The target is PqqD, a peptide chaperone of pyrroloquinoline quinone biosynthesis, from a Vulcanimicrobiota bacterium. The site spans a helical surface, a neighbouring strand and nearby loops, and the binder is a 126-residue nanobody.

Target sequence: MTAPSRPQLGKGVKLRHDRDGGVMLLVPEGALVLNPPAAMALGLVDGKRTLSEIVDAVVERFDVAPDRAADDIGTLLDRLAERGFILPAANEAS

Starting nanobody: DVQLVESGGGLVQAGGSLRLSCAASGFTFSDYYMYWGRQAPGKGREWVSGIYSDGDYTAYASSVKGRFTISRDNAKNTLYLQMNNLKPEDTALYYCVKQPYDSSTLFGYGYESDYWGQGTQVTVSS

Here is the predicted structure of the unmutated complex.
């Protein structure tokens, strides 16, 4: 997934916040438990923000090295896209 | 079996310091991203600080940035949190966490919940 991509959640995929502060990605197969950094990154996946914008927000919140965050968020989104949970090519389809 | 045992908590005055330790067993500690979380009374769990498996990169919540330092000793299977300039709002149960799915990065997910220690209480008086 590249910096100008505008990822969006796949059909039938949504975030759920529970009362204990946990966050899950609801997928057709079930629920994926997310840690707080993953929850923030996926909460910014809206088809409108670029990957670069998602990375910048995460770096500000979690004070992580920007080049490491970019690599790791890219990997996260690629893995989910392989499963159909992320549509990584919104700008590629346009 | 995964075991995470936190220690080093206690009562400290504002401005003071504490060093937390987490002894890990039951998994290959050096393969996993580890982090500290905390939970204050009446609040949800808060992610505090994490460290990549080899210790090369760290991450901090903005509320602790510049005051807390995470480290790890992979030879001793131990995670540390040095907490300086403590404030009353740092009062919480502090626990270390092992991610079950993505063992090497900050961003963890999976069908299983994270593994949590029992926690060590930190109380900061003003």
């Amino acid at each position: 997934m590249t910096a100008p991509s505008r990822p969006q959640l796949g059909k039938g995929v949504k975030l759920r916040h529970d009362r204990d502060g946990g966050v899950m990605l609801l997928v057709p197969e079930g629920a994926l438990v997310l840690n707080p950094p993953a929850a923030m990154a996926l909460g910014l996946v809206d088809g409108k923000r670029t990957l670069s914008e998602i990375v910048d927000a995460v770096v500000e919140r979690f004070d992580v090295a920007p080049d490491r965050a970019a690599d790791d968020i890219g990997t996260l989104l690629d893995r989910l896209a392989e499963r159909g949970f992320i549509l990584p090519a919104a700008n590629e389809a346009s | 079996d995964v075991q995470l045992v936190e220690s080093g908590g206690g009562l400290v005055q504002a401005g003071g310091s504490l060093r937390l330790s987490c002894a890990a067993s039951g998994f290959t500690f050096s393969d996993y991203y580890m982090y500290w979380g905390r939970q204050a009374p009446g609040k949800g769990r808060e992610w505090v600080s994490g460290i990549y498996s080899d210790g090369d990169y760290t991450a901090y919540a903005s509320s602790v940035k510049g005051r807390f330092t995470i480290s790890r000793d992979n030879a001793k299977n131990t995670l540390y949190l040095q907490m300086n300039n403590l404030k009353p709002e740092d009062t919480a149960l502090y626990y270390c966490v092992k991610q079950p799915y993505d063992s090497s990065t900050l961003f963890g997910y999976g069908y299983e919940s994270d593994y949590w220690g029992q926690g060590t209480q930190v109380t900061v008086s003003s």

Every structure and outcome here is a computed prediction, untested by experiment. Numbering runs sequentially along each chain, without an antibody scheme.

Initially, the binder's CDR3 loop lies along the strand and sets Phe107 among the helices, while CDR2 faces target Arg68 and Asp72. Each variant mutates the template, meaning the best binder so far.

## Variant 1

What happens on changing threonine 58 to aspartate, phenylalanine 107 to tryptophan and glutamate 112 to glycine?

Result: Predicted affinity is lower, with no reliable pose. Binder Thr58 and Glu112 only graze the target, whereas Phe107 sits among target Pro37, Ala38, Ala41, Val58, Asp72, Ile73 and Leu76. Tryptophan may be too bulky for this largely nonpolar pocket.

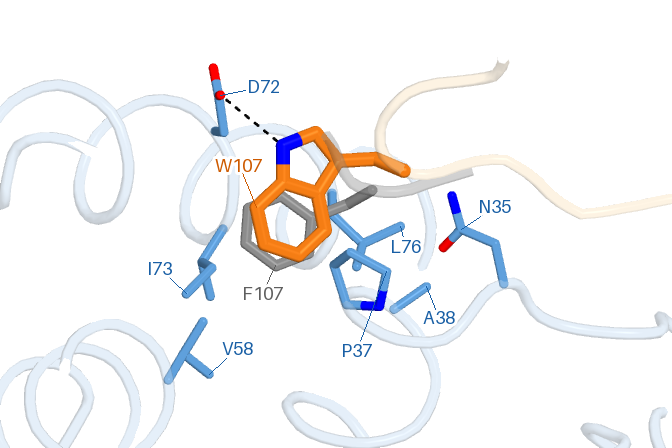
Phenylalanine 107 to tryptophan near target Pro37, Val58 and Ile73, with the old side chain gray, the new orange and target residues blue. Dashes in these pictures mark polar contacts in a single prediction; the text goes by what most predictions agree on, which may be fewer bonds.

## Variant 2

How does phenylalanine 107 to tryptophan fare alongside tyrosine 57 to leucine and tyrosine 111 to phenylalanine?

Result: Again predicted affinity is lower, and the binder's placement is uncertain. In the template, Tyr57 rests against target Ala65 and Arg68, and binder Tyr111 hydrogen-bonds to target Arg83. Tryptophan is the recurring suspect, but losing either tyrosine could contribute.

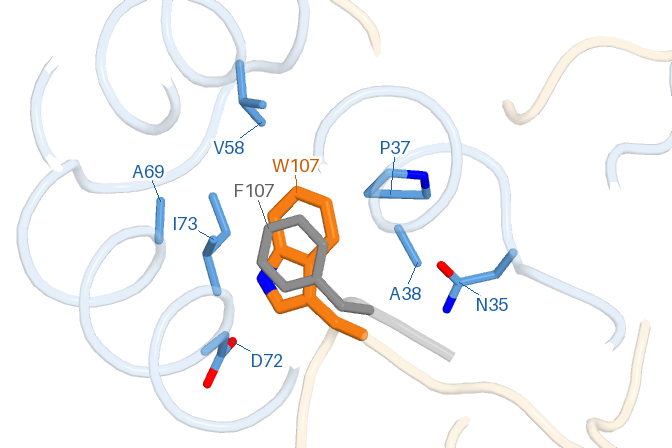
Phenylalanine 107 to tryptophan among target Pro37, Ala69 and Ile73.

## Variant 3

What does leucine 106 to methionine do in CDR3?

Result: Predicted affinity is much higher, and this becomes the template. Methionine keeps leucine's backbone hydrogen bond to target Asn35 and its packing against Pro37 and Val64, and also reaches target Phe62. Its longer, flexible chain probably fits this hydrophobic patch more closely.

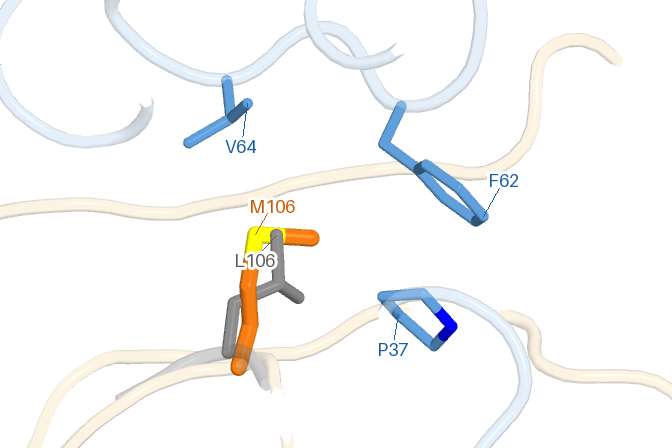
Leucine 106 to methionine beside target Pro37, Phe62 and Val64.

## Variant 4

What follows from tyrosine 52 to serine, alanine 59 to lysine and serine 113 to lysine?

Result: The variant has much lower predicted affinity and no dependable pose. Serine is probably too short to replace Tyr52 against target Arg68 and Asp72, while lysine may crowd the spot where binder Ala59 meets target Phe62. Binder Ser113 had only marginal contact.

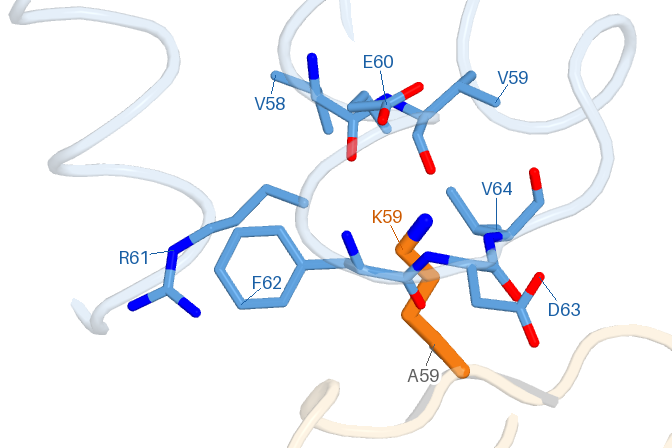
Alanine 59 to lysine, overlaid on the template's pose, near target Phe62, Asp63 and Val64.

## Variant 5

How does the interface respond to glycine 110 to leucine?

Result: Predicted affinity is much lower. The backbone hydrogen bond to target Val33 survives, but distant contacts vanish: binder Tyr57 leaves target Ala65, and binder Ala59 and Tyr60 release target Phe62. Adding a side chain here may alter how the whole nanobody sits.

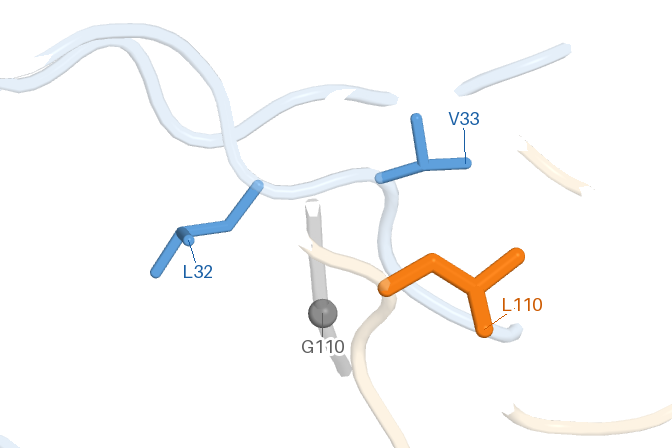
Glycine 110 to leucine beside target Leu32 and Val33.

## Variant 6

What about tyrosine 52 to phenylalanine, threonine 58 to leucine and tyrosine 111 to lysine?

Result: Together they leave predicted affinity much lower. Phe52 still touches target Arg68 but lacks the hydroxyl that bonded to Asp72. Lys111 gives up the packing against target Ala31 and Leu32, and position 58 stays peripheral. Binder Gln99 also loses its hydrogen bond to target Asn35.

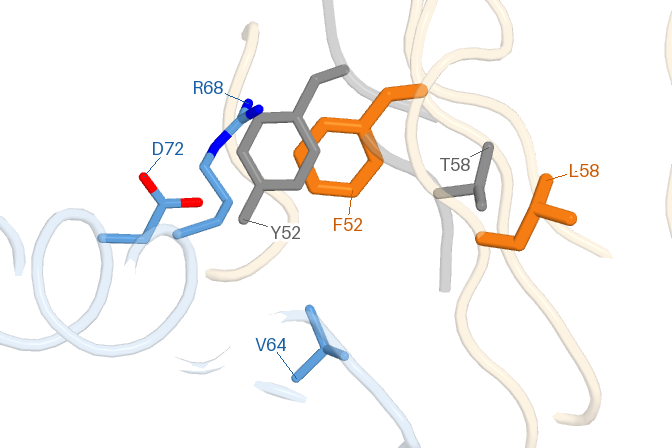
Tyrosine 52 to phenylalanine and threonine 58 to leucine near target Val64, Arg68 and Asp72.

## Variant 7

What is the effect of phenylalanine 107 to isoleucine?

Result: This mutation alone makes predicted affinity much lower, and no convincing pose emerges. Hydrophobicity by itself seems insufficient: a shorter, branched chain probably cannot match the flat ring's fit among target Pro37, Val58 and Ile73.

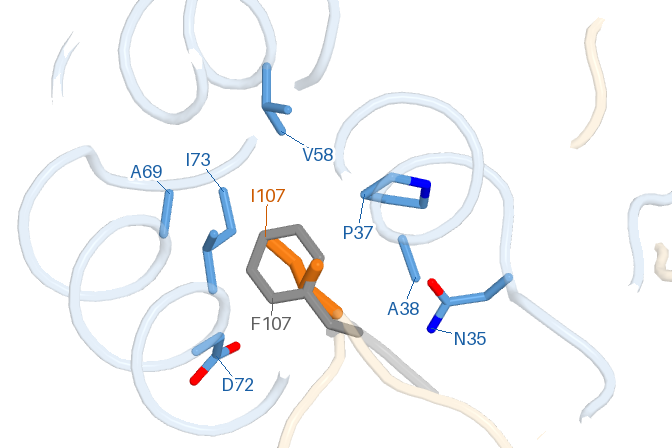
Phenylalanine 107 to isoleucine among target Pro37, Val58 and Ile73.

## Variant 8

What comes of threonine 105 to lysine, phenylalanine 107 to tryptophan and serine 113 to leucine?

Result: Predicted affinity is much lower. Replacing Thr105, which touches target Asp72, with lysine might offer a salt bridge, but the pose is too uncertain to show one. An overfilled pocket at binder position 107 remains a plausible cause.

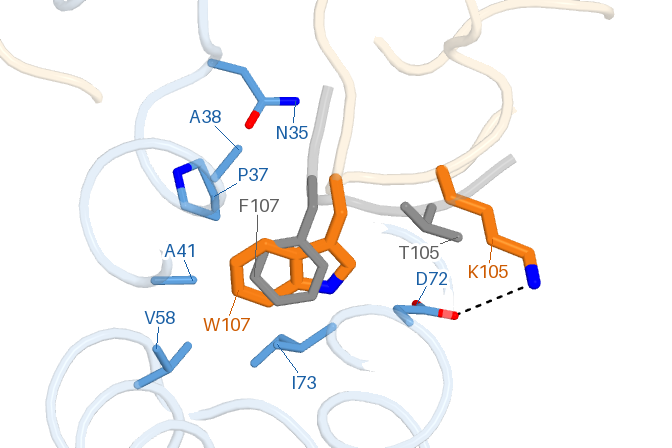
Phenylalanine 107 to tryptophan and threonine 105 to lysine near target Pro37, Asp72 and Ile73.

## Variant 9

What happens with tyrosine 109 to alanine in CDR3?

Result: Predicted affinity is about the same, so the template keeps Tyr109. The ring's packing against target Leu32, Leu76 and Leu80 gives way to a backbone hydrogen bond with target Arg79. Either the ring contributes little or the new bond compensates.

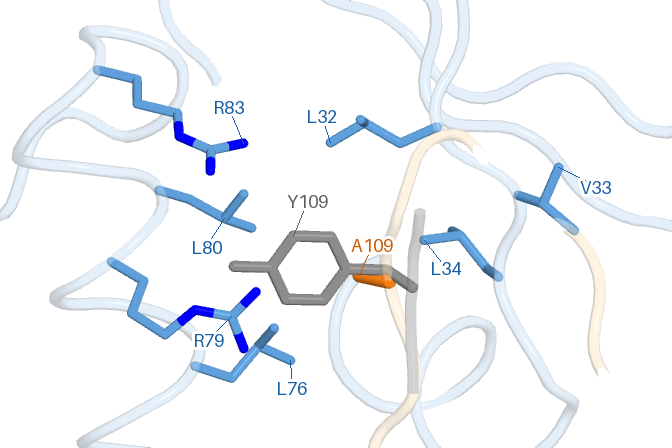
Tyrosine 109 to alanine near target Leu32, Leu76, Arg79 and Leu80.

## Variant 10

How do tyrosine 57 to arginine, threonine 105 to valine and phenylalanine 107 to leucine combine?

Result: They give much lower predicted affinity, without a trustworthy pose. Leucine may underfill the pocket, and arginine could repel target Arg68, which Tyr57 had leaned on. Valine also removes a hydroxyl near target Asp72. These effects cannot be separated.

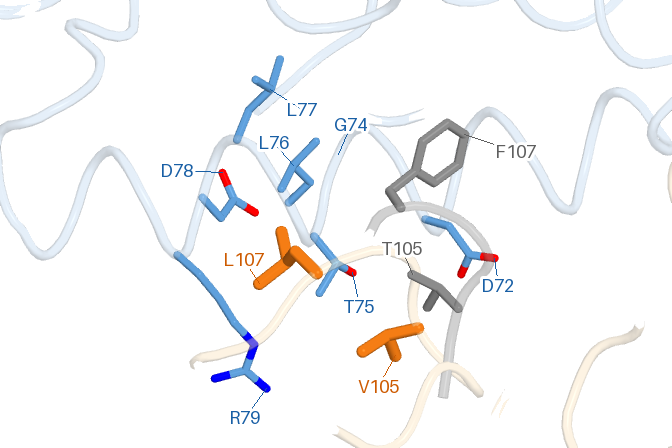
Phenylalanine 107 to leucine and threonine 105 to valine, overlaid on the template's pose, near target Asp72, Thr75 and Leu76.

## Variant 11

What follows from tyrosine 57 to serine, proline 100 to alanine and tyrosine 109 to threonine?

Result: Predicted affinity is higher, and all three mutations enter the template. Ser57 replaces ring packing with a hydrogen bond to target Arg68, which also gains a salt bridge from binder Asp54. Thr109 trades target Leu32, Leu76 and Leu80 for Leu34, while position 100 still makes no steady contact.

Binder Tyr111 moves from target Ala31 and Leu32 to Val33, gaining a backbone hydrogen bond. Smaller side chains may let both loops settle better, though no single mutation can take the credit.

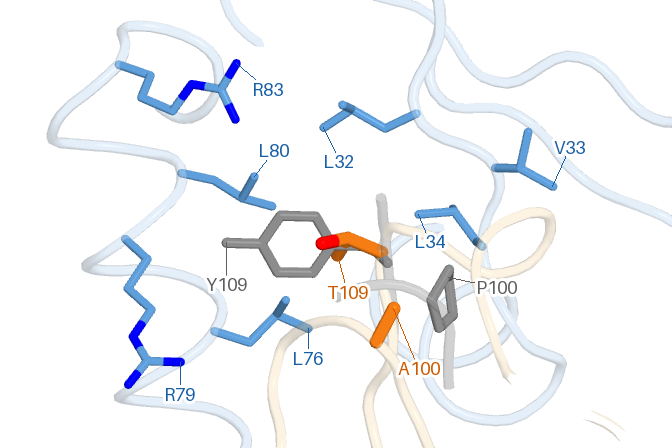
Tyrosine 109 to threonine and proline 100 to alanine, with target Leu32, Val33 and Leu34.

## Variant 12

What does tyrosine 52 to phenylalanine do on its own?

Result: Without this hydroxyl, predicted affinity is much lower. The ring still lies against target Arg68 and Asp72, but the hydrogen bond to Asp72 disappears. Binder Asp54 and Ser57 lose their bonds to target Arg68, as does binder Tyr111 to target Val33. Despite some new CDR3 contacts, the losses suggest that the hydroxyl supports a wider polar network.

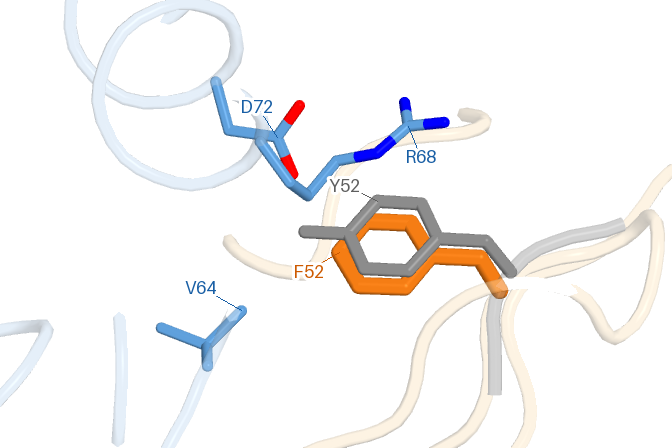
Tyrosine 52 to phenylalanine beside target Arg68 and Asp72.

## Variant 13

What if tyrosine 52 to phenylalanine comes with aspartate 54 to asparagine and glutamate 112 to proline?

Result: Here too, predicted affinity is much lower. Phe52 cannot hydrogen-bond to target Asp72, and neutral Asn54 forfeits the salt bridge to target Arg68. Pro112 maintains the contact with target Val33, so the CDR2 mutations look the likelier cause.

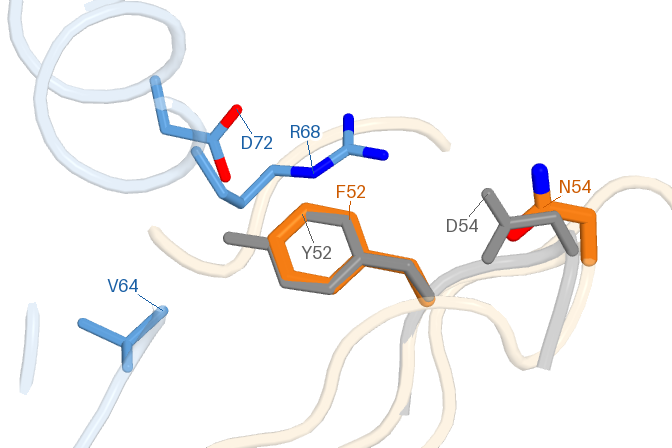
Tyrosine 52 to phenylalanine and aspartate 54 to asparagine near target Arg68 and Asp72.

## Variant 14

How does CDR2 respond to tyrosine 52 to lysine, aspartate 54 to asparagine and alanine 59 to aspartate?

Result: Predicted affinity is much lower, and the pose shifts. Asp59 forms a salt bridge with target Arg68, but Asn54 loses one, and Lys52 brings a positive charge close to that same arginine. Backbone bonds to target Phe62 and Val33 also break.

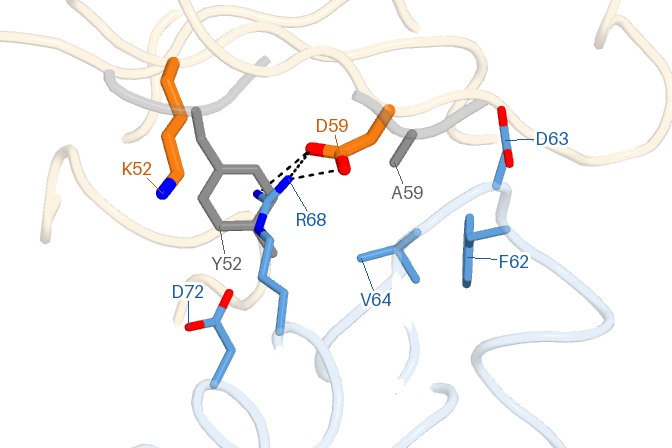
Tyrosine 52 to lysine and alanine 59 to aspartate near target Val64, Arg68 and Asp72.

## Variant 15

What is the effect of tyrosine 111 to phenylalanine alone?

Result: The mutation gives much lower predicted affinity. Tyr111 lies along target Val33 through Pro36, whereas phenylalanine moves to target Ala31 and Leu32 and loses the backbone bond to Val33. Binder Asp54 also loses its salt bridge. The hydroxyl may favor the template's arrangement, though the contacts do not show how.

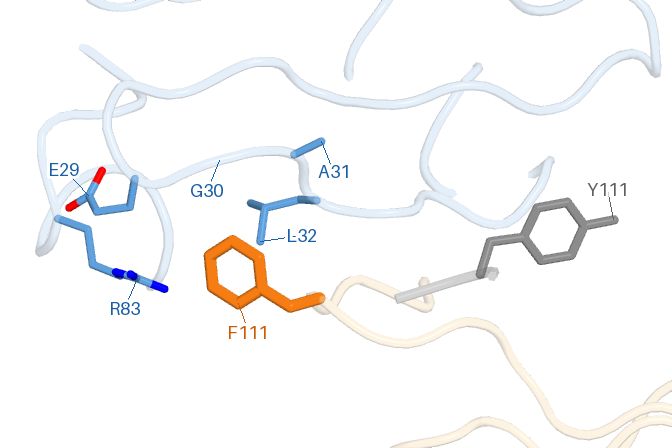
Tyrosine 111 to phenylalanine, with the old binder overlaid on the new pose, near target Ala31, Leu32 and Arg83.

## Variant 16

What about serine 57 to asparagine, threonine 105 to alanine and phenylalanine 107 to tryptophan?

Result: Predicted affinity is much lower, and the binder cannot be placed reliably. The mutations put contacts with target Arg68, Asp72 and the pocket at risk. Every variant carrying Trp107 has lacked a clear pose, which implicates it without isolating it.

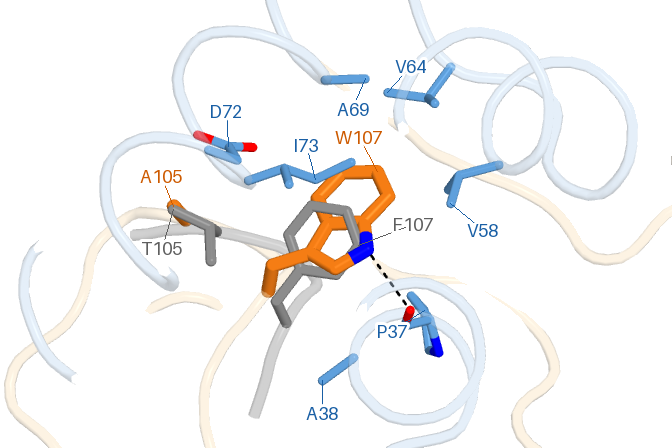
Phenylalanine 107 to tryptophan and threonine 105 to alanine near target Pro37, Val58 and Asp72.

## Variant 17

How does threonine 105 to isoleucine fare?

Result: Its predicted affinity is lower. Isoleucine keeps the contact with target Asp72 and adds Thr75 and Leu76, so the contacts alone do not explain the drop. A small polar side chain may better suit the neighbouring carboxylate.

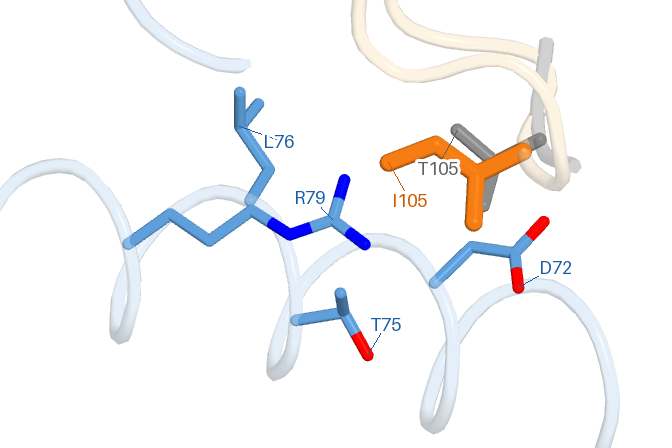
Threonine 105 to isoleucine beside target Asp72, Thr75 and Leu76.

## Variant 18

What does aspartate 102 to proline do in CDR3?

Result: Predicted affinity is higher, making this the template. Asp102 had a salt bridge with target Arg79, while proline makes no lasting contact, and binder Phe107 loses touch with target Leu76. These losses do not explain the gain; proline may stiffen the loop in a suitable shape.

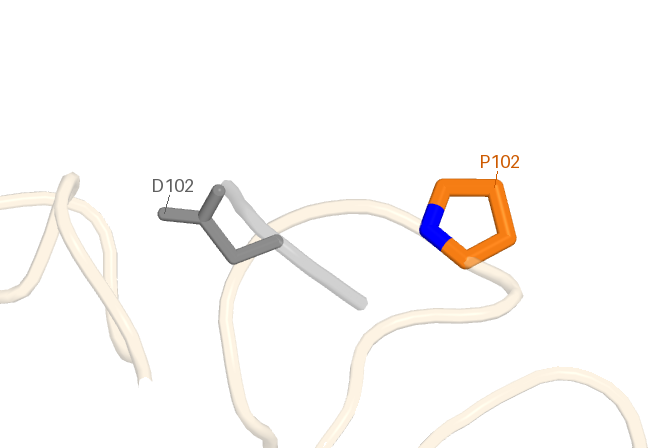
Aspartate 102 to proline, with the old binder overlaid on the new pose and no target residue near enough to draw.

## Variant 19

What comes of serine 57 to tyrosine, threonine 58 to lysine and threonine 109 to phenylalanine?

Result: The combination has much lower predicted affinity. Tyr57 touches target Ala65 and Arg68 without serine's hydrogen bond, Lys58 stays peripheral, and Phe109 leaves target Leu34 for Leu76, Arg79 and Leu80. Binder Tyr111 loses its backbone bond to target Val33, suggesting that the rings partly undo the arrangement from variant 11.

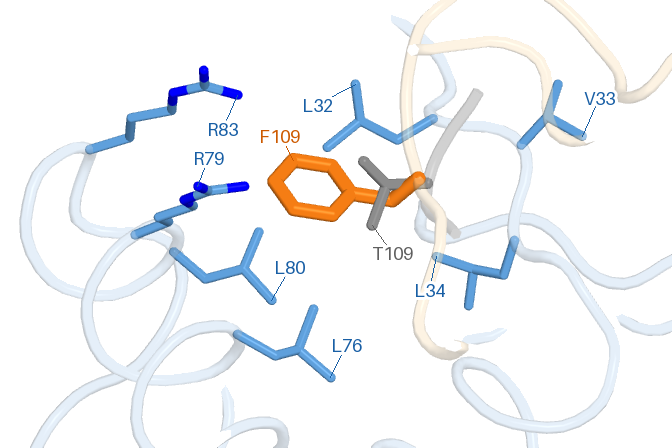
Threonine 109 to phenylalanine near target Leu34, Leu76, Arg79 and Leu80.

## The best design

Variant 18 is best overall, with much higher predicted affinity than the start and a confidently modelled interface. It carries tyrosine 57 to serine, proline 100 to alanine, aspartate 102 to proline, leucine 106 to methionine and tyrosine 109 to threonine.

Final sequence: DVQLVESGGGLVQAGGSLRLSCAASGFTFSDYYMYWGRQAPGKGREWVSGIYSDGDSTAYASSVKGRFTISRDNAKNTLYLQMNNLKPEDTALYYCVKQAYPSSTMFGTGYESDYWGQGTQVTVSS

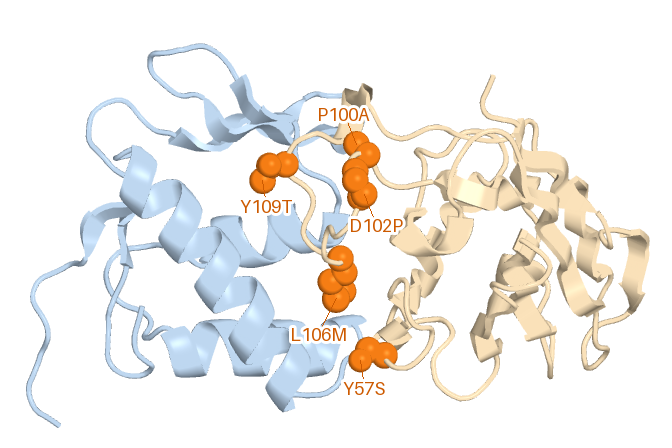
The final complex, with the target pale blue, the binder pale orange and mutated side chains as orange spheres.

## What this target wants

The predictions favor a hydrophobic centre in CDR3: phenylalanine at 107 between the target's helices, and methionine at 106 against target Pro37, Phe62 and Val64. Binder Gly108, Gly110 and Tyr111 add backbone bonds to target Asn35 and Val33. Proline suits binder position 102 and threonine 105, while 109 tolerates small residues.

In CDR2, they favor Tyr52 bonding to target Asp72, with Ser57 and Asp54 as polar partners for target Arg68. Framework Trp47, Tyr60 and Lys65 contact target Phe62 or Asp63, though no variant tests them.

The predictions argue against replacing binder Phe107, removing the hydroxyl from Tyr52 or Tyr111, and adding bulk at Gly110 or Thr105. On this surface, extra contacts alone do not ensure higher predicted affinity.